# Fitting a nanobody to PilH, one side chain at a time

A tryptophan stands out on a helix of PilH, a probable type IV pilus response regulator from Gammaproteobacteria. That helix and a neighboring strand form the site for the 124-residue nanobody studied here. Every structure is modelled, and every effect rests on a computed assessment of the interface, not on a measurement.

Target sequence: MARILLIEDSPTDRAVFTQWLQKAGYEVLAVDNAEDGLKLAREQLPNLILMDVVLPGMSGFQATRALSRDEATRHIPVLIISTKNMEADRVWGMRQGATDYIVKPPREDELIARVNQLVG

Starting nanobody: EVQLVESGGRLVRTGGSLRLSCAASGFTSSIRVMGWFRQAPGKEREVVAAIDTDGDDTWHADFVKGRFTISRDNAKNTVYLQMNSLKPEDTAVYYCAAWVYYRRGGANVLEDYWGQGTQVTVSS

The two are predicted to dock like this:
Amino acid sequence: MARILLIEDSPTDRAVFTQWLQKAGYEVLAVDNAEDGLKLAREQLPNLILMDVVLPGMSGFQATRALSRDEATRHIPVLIISTKNMEADRVWGMRQGATDYIVKPPREDELIARVNQLVG
Amino acid sequence: EVQLVESGGRLVRTGGSLRLSCAASGFTSSIRVMGWFRQAPGKEREVVAAIDTDGDDTWHADFVKGRFTISRDNAKNTVYLQMNSLKPEDTAVYYCAAWVYYRRGGANVLEDYWGQGTQVTVSS
Repeated sequence: MARILLIEDSPTDRAVFTQWLQKAGYEVLAVDNAEDGLKLAREQLPNLILMDVVLPGMSGFQATRALSRDEATRHIPVLIISTKNMEADRVWGMRQGATDYIVKPPREDELIARVNQLVG
Repeated sequence: EVQLVESGGRLVRTGGSLRLSCAASGFTSSIRVMGWFRQAPGKEREVVAAIDTDGDDTWHADFVKGRFTISRDNAKNTVYLQMNSLKPEDTAVYYCAAWVYYRRGGANVLEDYWGQGTQVTVSS
């Protein structure tokens, strides 16, 4: 069973995304801040990280960069999910090391298809 | 003993309105998020709406946006789904859900609880 780390501070987004991922057969670990997410990524070595950009404290862009620069975690694909919808935001996220970028709100089928592709 | 009891499902005409309610009891830990699922004949269950019981964070599915509103009663563990501009495709069994998080290894793990459901039928 593939393991997904979800880094998301919105309680309802966190619950809905988790429910969608669990229905698709994934194990989900969720945290509400980037700092805990970085620690868990190193400790649990998930198969995929779902990263919200707008987080309390460290931003998801900063966290994505930290993951890409850490030898222990740089192999883990990062899918950014963000309300930031400008092309510059997408370009910046990809430059930080993200593997893909989805603008919120996603549809269930959209999110699961992208996750399946990245975990595959 | 954990219980979620839905009520308010009935037959309504297209364009009508209906309010569903769900009372939660028997939970020993805080319920962080409550919400509604629905299942139409021949379809999978789908999330309709969710609300954070500690804050004003809400989520609504695109297919009900602008028509359905989730809310809660501050005095109780009770959530509501106000359903306006009802369409025949809204016909389904509506289930109340509670999402309870517990910690495991520094992460939050979701456990969900479901009610028995209440039937909503929208006639043309």

Residues are numbered sequentially along each chain, not by an antibody scheme. Each variant makes one substitution in the working design, the best nanobody so far.

## 1. Trp59Met

Due to Trp59Met, the predicted interaction is severely undermined. The binder's Trp59, in CDR2, rests against target Val16 and Trp20. With methionine, the nanobody cannot be placed reliably, so there are no new contacts to inspect. A thin, flexible chain is probably a poor replacement for a broad ring on this hydrophobic patch. Trp59 stays.

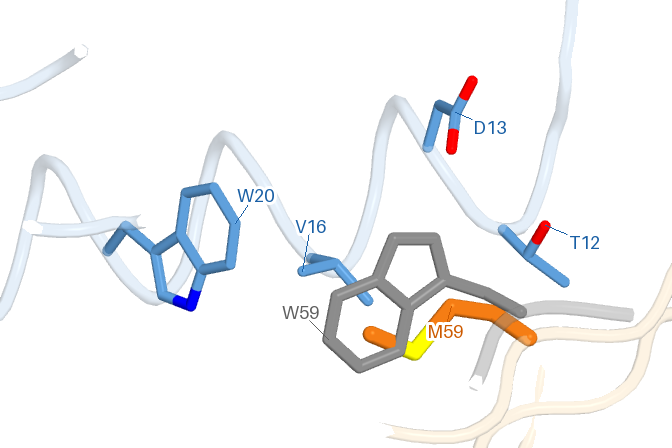
Trp59Met, with the old side chain in gray, the new one in orange, and target Thr12, Asp13, Val16 and Trp20 in blue. Throughout, dashed lines are the polar contacts of just the one model drawn; the description keeps to bonds found in a majority of the models.

## 2. Asp57Arg

Asp57Arg likely disfavors complex formation by a wide margin. Asp57 in CDR2 hydrogen-bonds to target Ser10 and to the side chain and backbone of Thr12, while the arginine variant yields no trustworthy model of the complex. These target residues mark the start of a helix, where exposed backbone NH groups generally welcome negative charge, so reversing the charge is a plausible cause. Asp57 is kept.

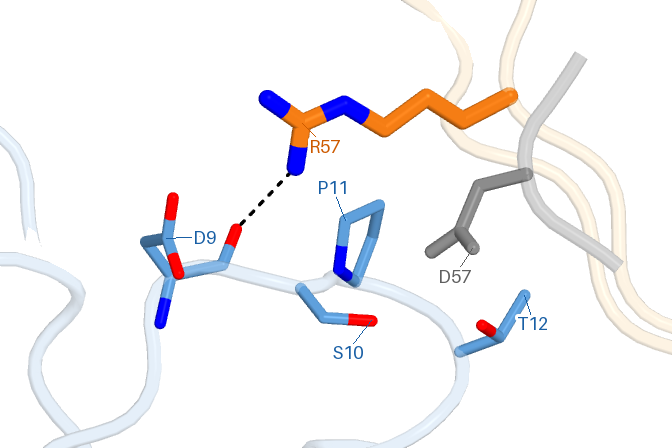
Asp57Arg beside target Asp9, Ser10, Pro11 and Thr12.

## 3. Trp59His

The Trp59His variant is predicted to bind the target worse. Histidine still meets target Val16 but no longer reaches Trp20, and a new hydrogen bond from binder Tyr101 to the backbone of target Pro11 does not compensate. The smaller, more polar ring seems to cover too little of the patch, and tryptophan remains.

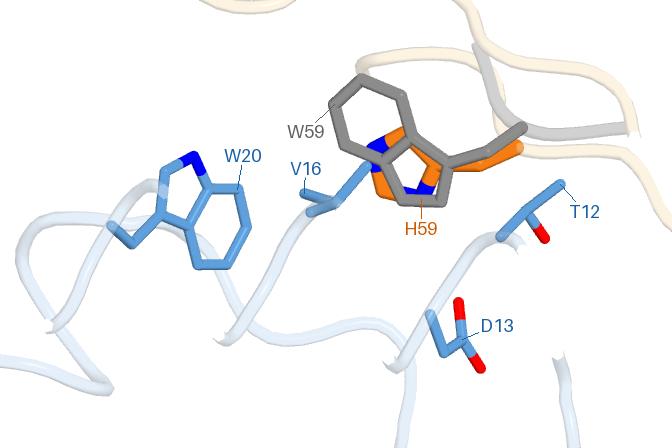
Trp59His near target Val16 and Trp20.

## 4. Arg32Phe

Variant Arg32Phe behaves in the prediction as a badly compromised binder. Arg32 in CDR1 lies close to target Arg14, so removing one positive charge might seem helpful. Yet phenylalanine leaves the nanobody without a dependable placement. The contacts do not explain this result, and Arg32 is retained.

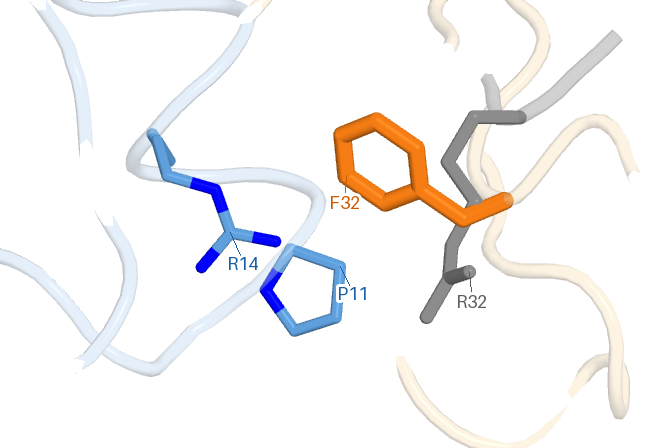
Arg32Phe with target Pro11 and Arg14.

## 5. Asn108Leu

Should the binder carry Asn108Leu, its affinity for the target is expected to rise. Asn108 in CDR3 forms a backbone-to-backbone hydrogen bond with Ala30 on the target's strand. Leucine preserves that bond and adds packing against Arg14, Ala30, Val31 and Asp32, apparently filling space that asparagine leaves unused. Leu108 enters the working design.

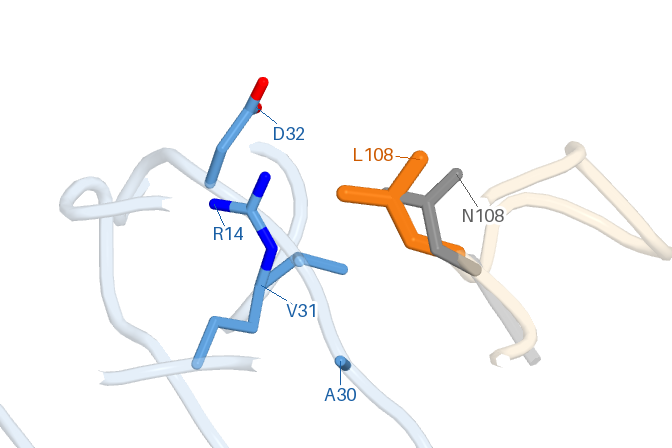
Asn108Leu among target Arg14, Ala30, Val31 and Asp32.

## 6. Asp52Glu

Asp52Glu, when placed in the working design, leaves predicted binding about where it was. Either acid at this CDR2 position leans on target Pro11, although binder Arg32 loses its own contact with that proline in the variant. The extra methylene finds no new partner, and Asp52 stays.

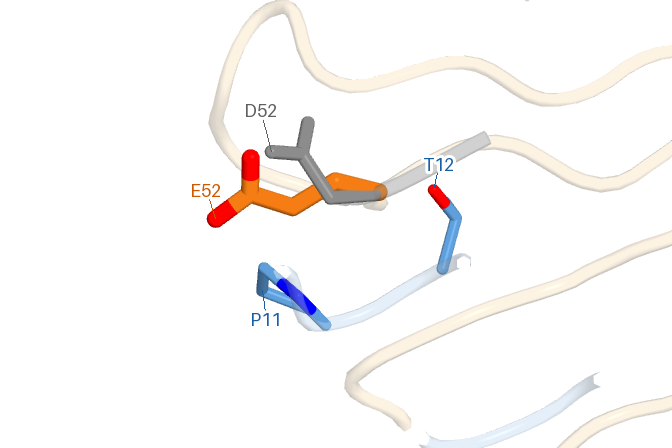
Asp52Glu next to target Pro11 and Thr12.

## 7. Gly106Ile

Due to Gly106Ile, the modelled interaction is reinforced. Gly106 in CDR3 only grazes target Val31 and Leu40, whereas isoleucine settles against Asp36, Lys39 and Leu40 on a second helix. Even charged residues offer nonpolar surface along their carbon chains, and covering it together with Leu40 probably accounts for the gain. Ile106 is carried forward.

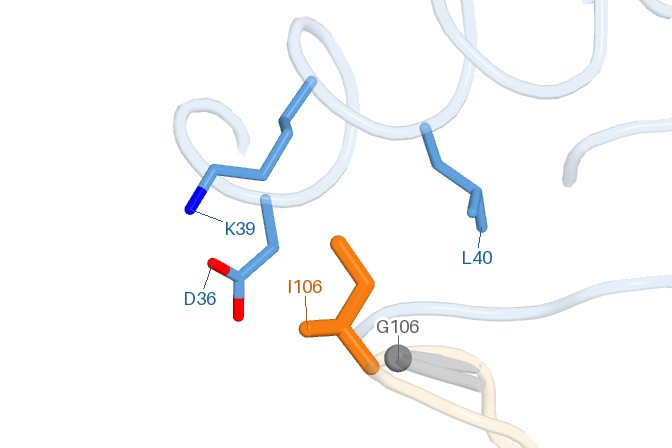
Gly106Ile facing target Asp36, Lys39 and Leu40.

## 8. Ala50Asn

Ala50Asn is predicted to strongly disfavor complex formation. Ala50 in CDR2 touches target Thr12, and asparagine keeps that contact while adding a hydrogen bond to the threonine's backbone. The contacts alone do not account for the loss. Crowding, or the cost of burying a polar amide, may outweigh the new bond. Alanine remains.

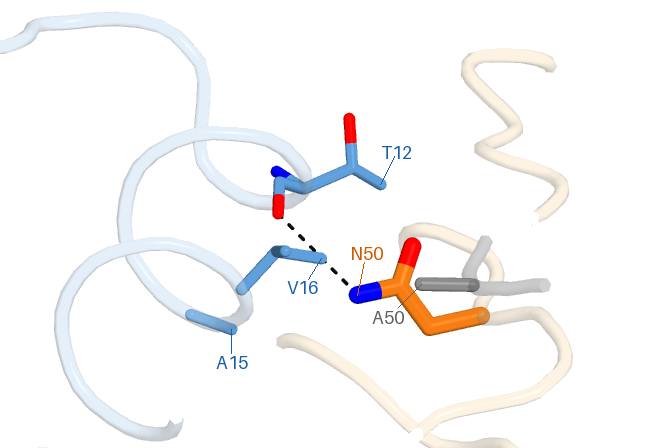
Ala50Asn near target Thr12, Ala15 and Val16.

## 9. Trp99Leu

The Trp99Leu variant is computed to bind the target better. Both side chains at this CDR3 position contact target Ala15. The difference appears elsewhere, as the binder's framework residue Val47 now meets target Val16 and Trp20. Removing bulk may let the nanobody sit more snugly against the helix. Leu99 joins the working design.

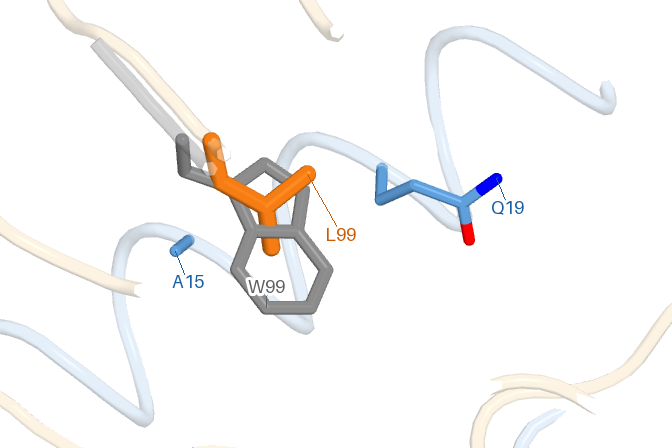
Trp99Leu with target Ala15 and Gln19.

## 10. Leu110Phe

Variant Leu110Phe is modelled as a much poorer binder. Leu110 in CDR3 lies against target Thr18 and Gln19. Phenylalanine keeps Thr18 but trades Gln19 for Gln22, farther along the helix. This shift suggests that the rigid ring cannot fit where leucine does, and Leu110 is kept.

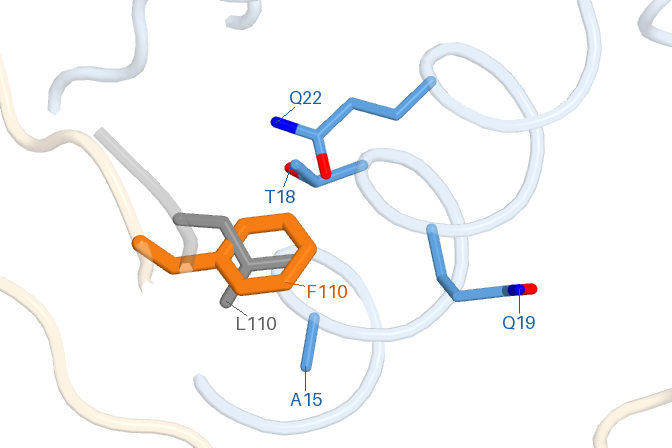
Leu110Phe alongside target Thr18, Gln19 and Gln22.

## 11. Leu108Thr

Should the binder carry Leu108Thr, its predicted affinity will fall sharply. In the current working design, Leu108 packs against target Arg14 and Ala30. Threonine gives up that packing, though it retains the backbone bond and adds another hydrogen bond to the Ala30 backbone.

Elsewhere, binder Asp112 gains a hydrogen bond to target Gln19, but binder Leu99 leaves target Ala15, and binder Tyr101 loses its bonds to target Arg14 and Thr18. A short polar side chain appears to unsettle neighboring parts of CDR3. Leucine stays.

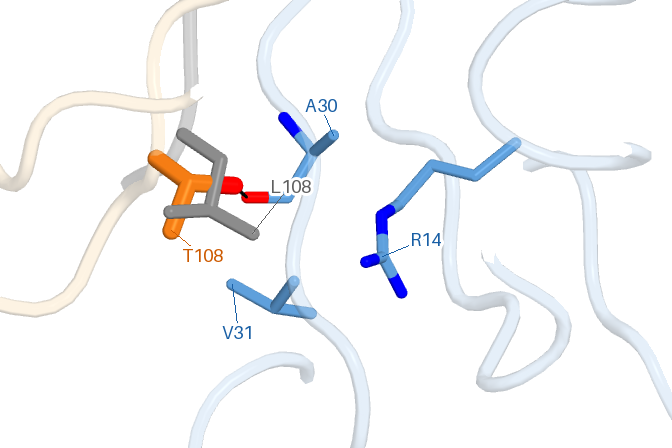
Leu108Thr beside target Arg14, Ala30 and Val31.

## 12. Asp112Asn

Asp112Asn, when placed in the working design, leaves computed binding essentially unchanged. Asp112 in CDR3 hardly reaches target Gln19, while asparagine forms a hydrogen bond with it. Such a bond may merely replace one with water, bringing little net benefit. The substitution is not adopted.

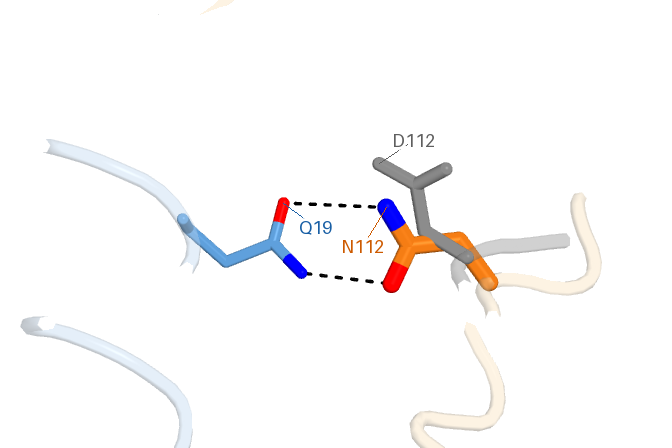
Asp112Asn with target Gln19.

## 13. Leu108Trp

Due to Leu108Trp, the predicted interaction is greatly weakened. The backbone bond to target Ala30 survives, as does the contact with Arg14, but the side chain now rests on Asp32 instead of Ala30. The indole is probably too large for the space that leucine occupies, and the working design keeps Leu108.

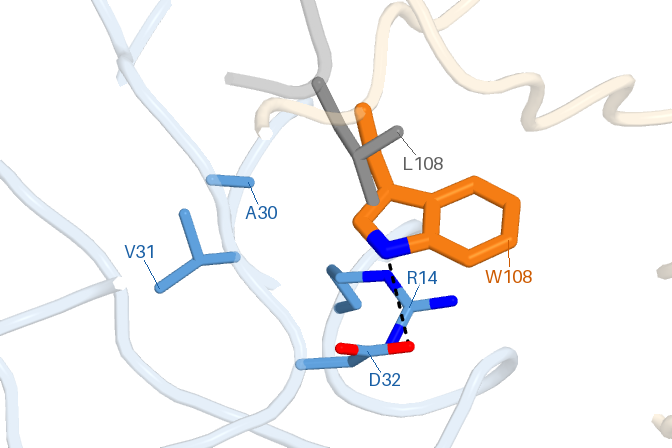
Leu108Trp among target Arg14, Ala30, Val31 and Asp32.

## 14. Asp57Glu

Asp57Glu likely leaves complex formation unaffected. Glutamate reproduces aspartate's hydrogen bonds to target Ser10 and Thr12 and adds packing against Ser10, while binder Ala50 loses touch with target Thr12. Set beside the arginine variant, this suggests that the carboxylate matters more than the exact length of its stem. With nothing gained, Asp57 remains.

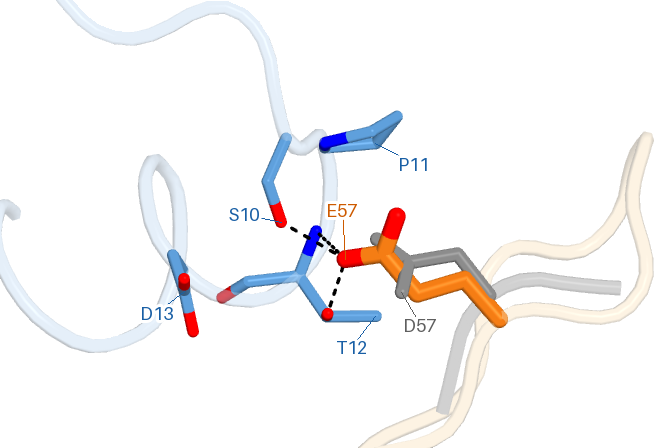
Asp57Glu near target Ser10, Pro11, Thr12 and Asp13.

## 15. Tyr101Val

The Tyr101Val variant is predicted to bind the target far worse. Tyr101 in CDR3 lies across target Arg14 and Ala15, hydrogen-bonding to their backbones and to Thr18. Valine makes no lasting contact with the target.

Binder Leu108 picks up target Val31 and Asp32, but other links fail: binder Asp57 with the Thr12 backbone, binder Ala107 with target Leu29, and the salt bridge from binder Arg104 to target Glu27. Valine seems too short to support this part of the interface and is discarded.

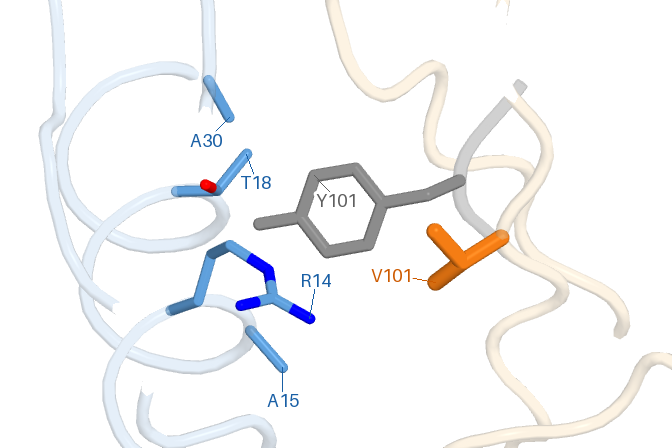
Tyr101Val with target Arg14, Ala15, Thr18 and Ala30.

## 16. Leu108Tyr

Variant Leu108Tyr behaves in the model as a severely compromised binder. Tyrosine holds the backbone bond to target Ala30 but loses leucine's packing against Arg14 and Ala30, and binder Leu99 parts from target Ala15. As with tryptophan, a large aromatic ring appears to fit poorly here. Leu108 is retained.

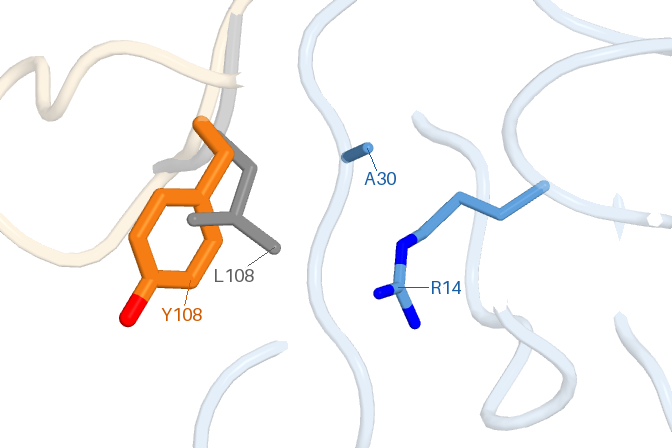
Leu108Tyr next to target Arg14 and Ala30.

## 17. Tyr101Phe

Should the binder carry Tyr101Phe, its affinity is predicted to rise. Phenylalanine lacks tyrosine's hydrogen bonds, but its ring still covers target Arg14 and Ala15 and now packs against Thr18. Binder Ala50 loses its contact with target Thr12. Together with the valine result, this points to the ring as the useful part, while the hydroxyl may cost more to bury than its bonds repay. Phe101 is carried forward.

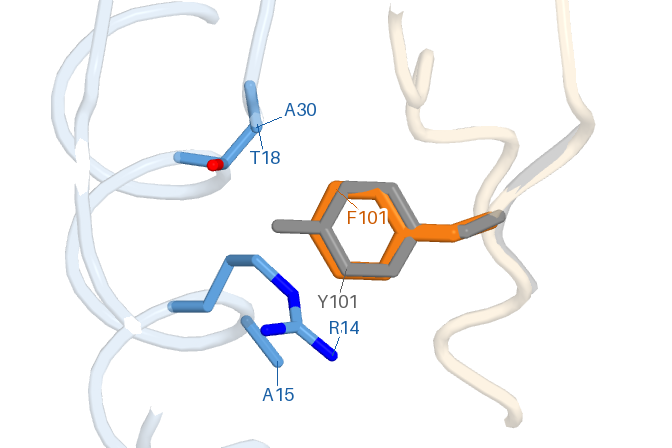
Tyr101Phe beside target Arg14, Ala15, Thr18 and Ala30.

## 18. Asp112Asn

Asp112Asn, when placed in the working design that now carries Phe101, again leaves predicted binding about where it was. Aspartate only brushes target Gln19, and this time asparagine merely skims Gln19 and Gln22. Binder Arg104 is no longer close to the like charge of target Arg3, but no clear benefit follows. Asp112 stays.

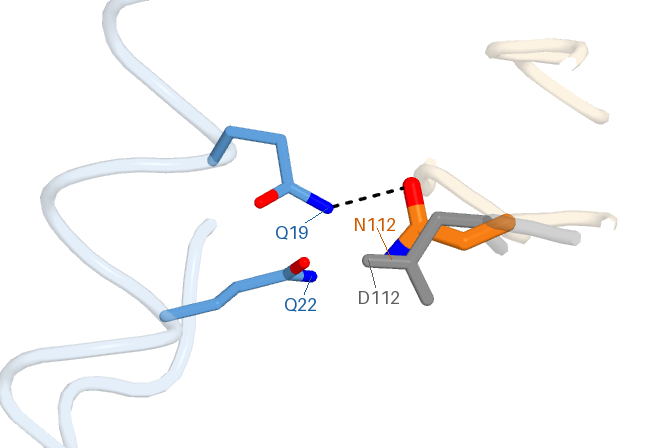
Asp112Asn near target Gln19 and Gln22.

## The resulting design

The best design overall combines Trp99Leu, Tyr101Phe, Gly106Ile and Asn108Leu, all in CDR3. It is predicted to bind far better than the starting nanobody, and its interface is modelled with confidence.

Final nanobody: EVQLVESGGRLVRTGGSLRLSCAASGFTSSIRVMGWFRQAPGKEREVVAAIDTDGDDTWHADFVKGRFTISRDNAKNTVYLQMNSLKPEDTAVYYCAALVFYRRGIALVLEDYWGQGTQVTVSS

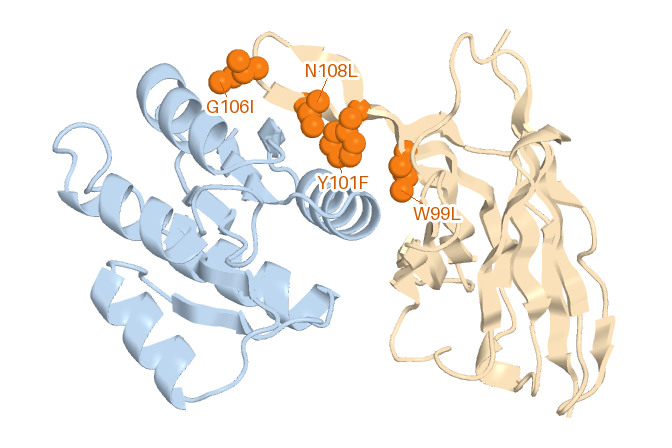
The whole final complex, with the target in pale blue, the binder in pale orange, and the side chains that differ from the start as orange spheres.

## What PilH wants from a binder

In CDR3, the predictions favor nonpolar side chains of well-matched size. Binder position 101 does best with a plain aromatic ring over target Arg14, Ala15 and Thr18, and position 106 with an isoleucine that reaches the second helix. Leucine is preferred at 99 against target Ala15, at 110 against Thr18 and Gln19, and at 108, where it combines side-chain packing with a backbone bond to Ala30.

In CDR2, they favor tryptophan at 59 over target Val16 and Trp20, an acid of either length at 57 near target Thr12, and a small alanine at 50. Position 52 accepts either acid, and CDR3 position 112 accepts aspartate or asparagine. Arg32 in CDR1 is worth keeping, though the reason is unclear.

The predictions argue against smaller side chains in place of the rings at 59 and 101, arginine at 57, and aromatic bulk at 99, 108 or 110. They also discourage choosing a polar residue just for an extra hydrogen bond, which brings no gain at 50, 108 or 112. On this surface, they favor a close nonpolar fit.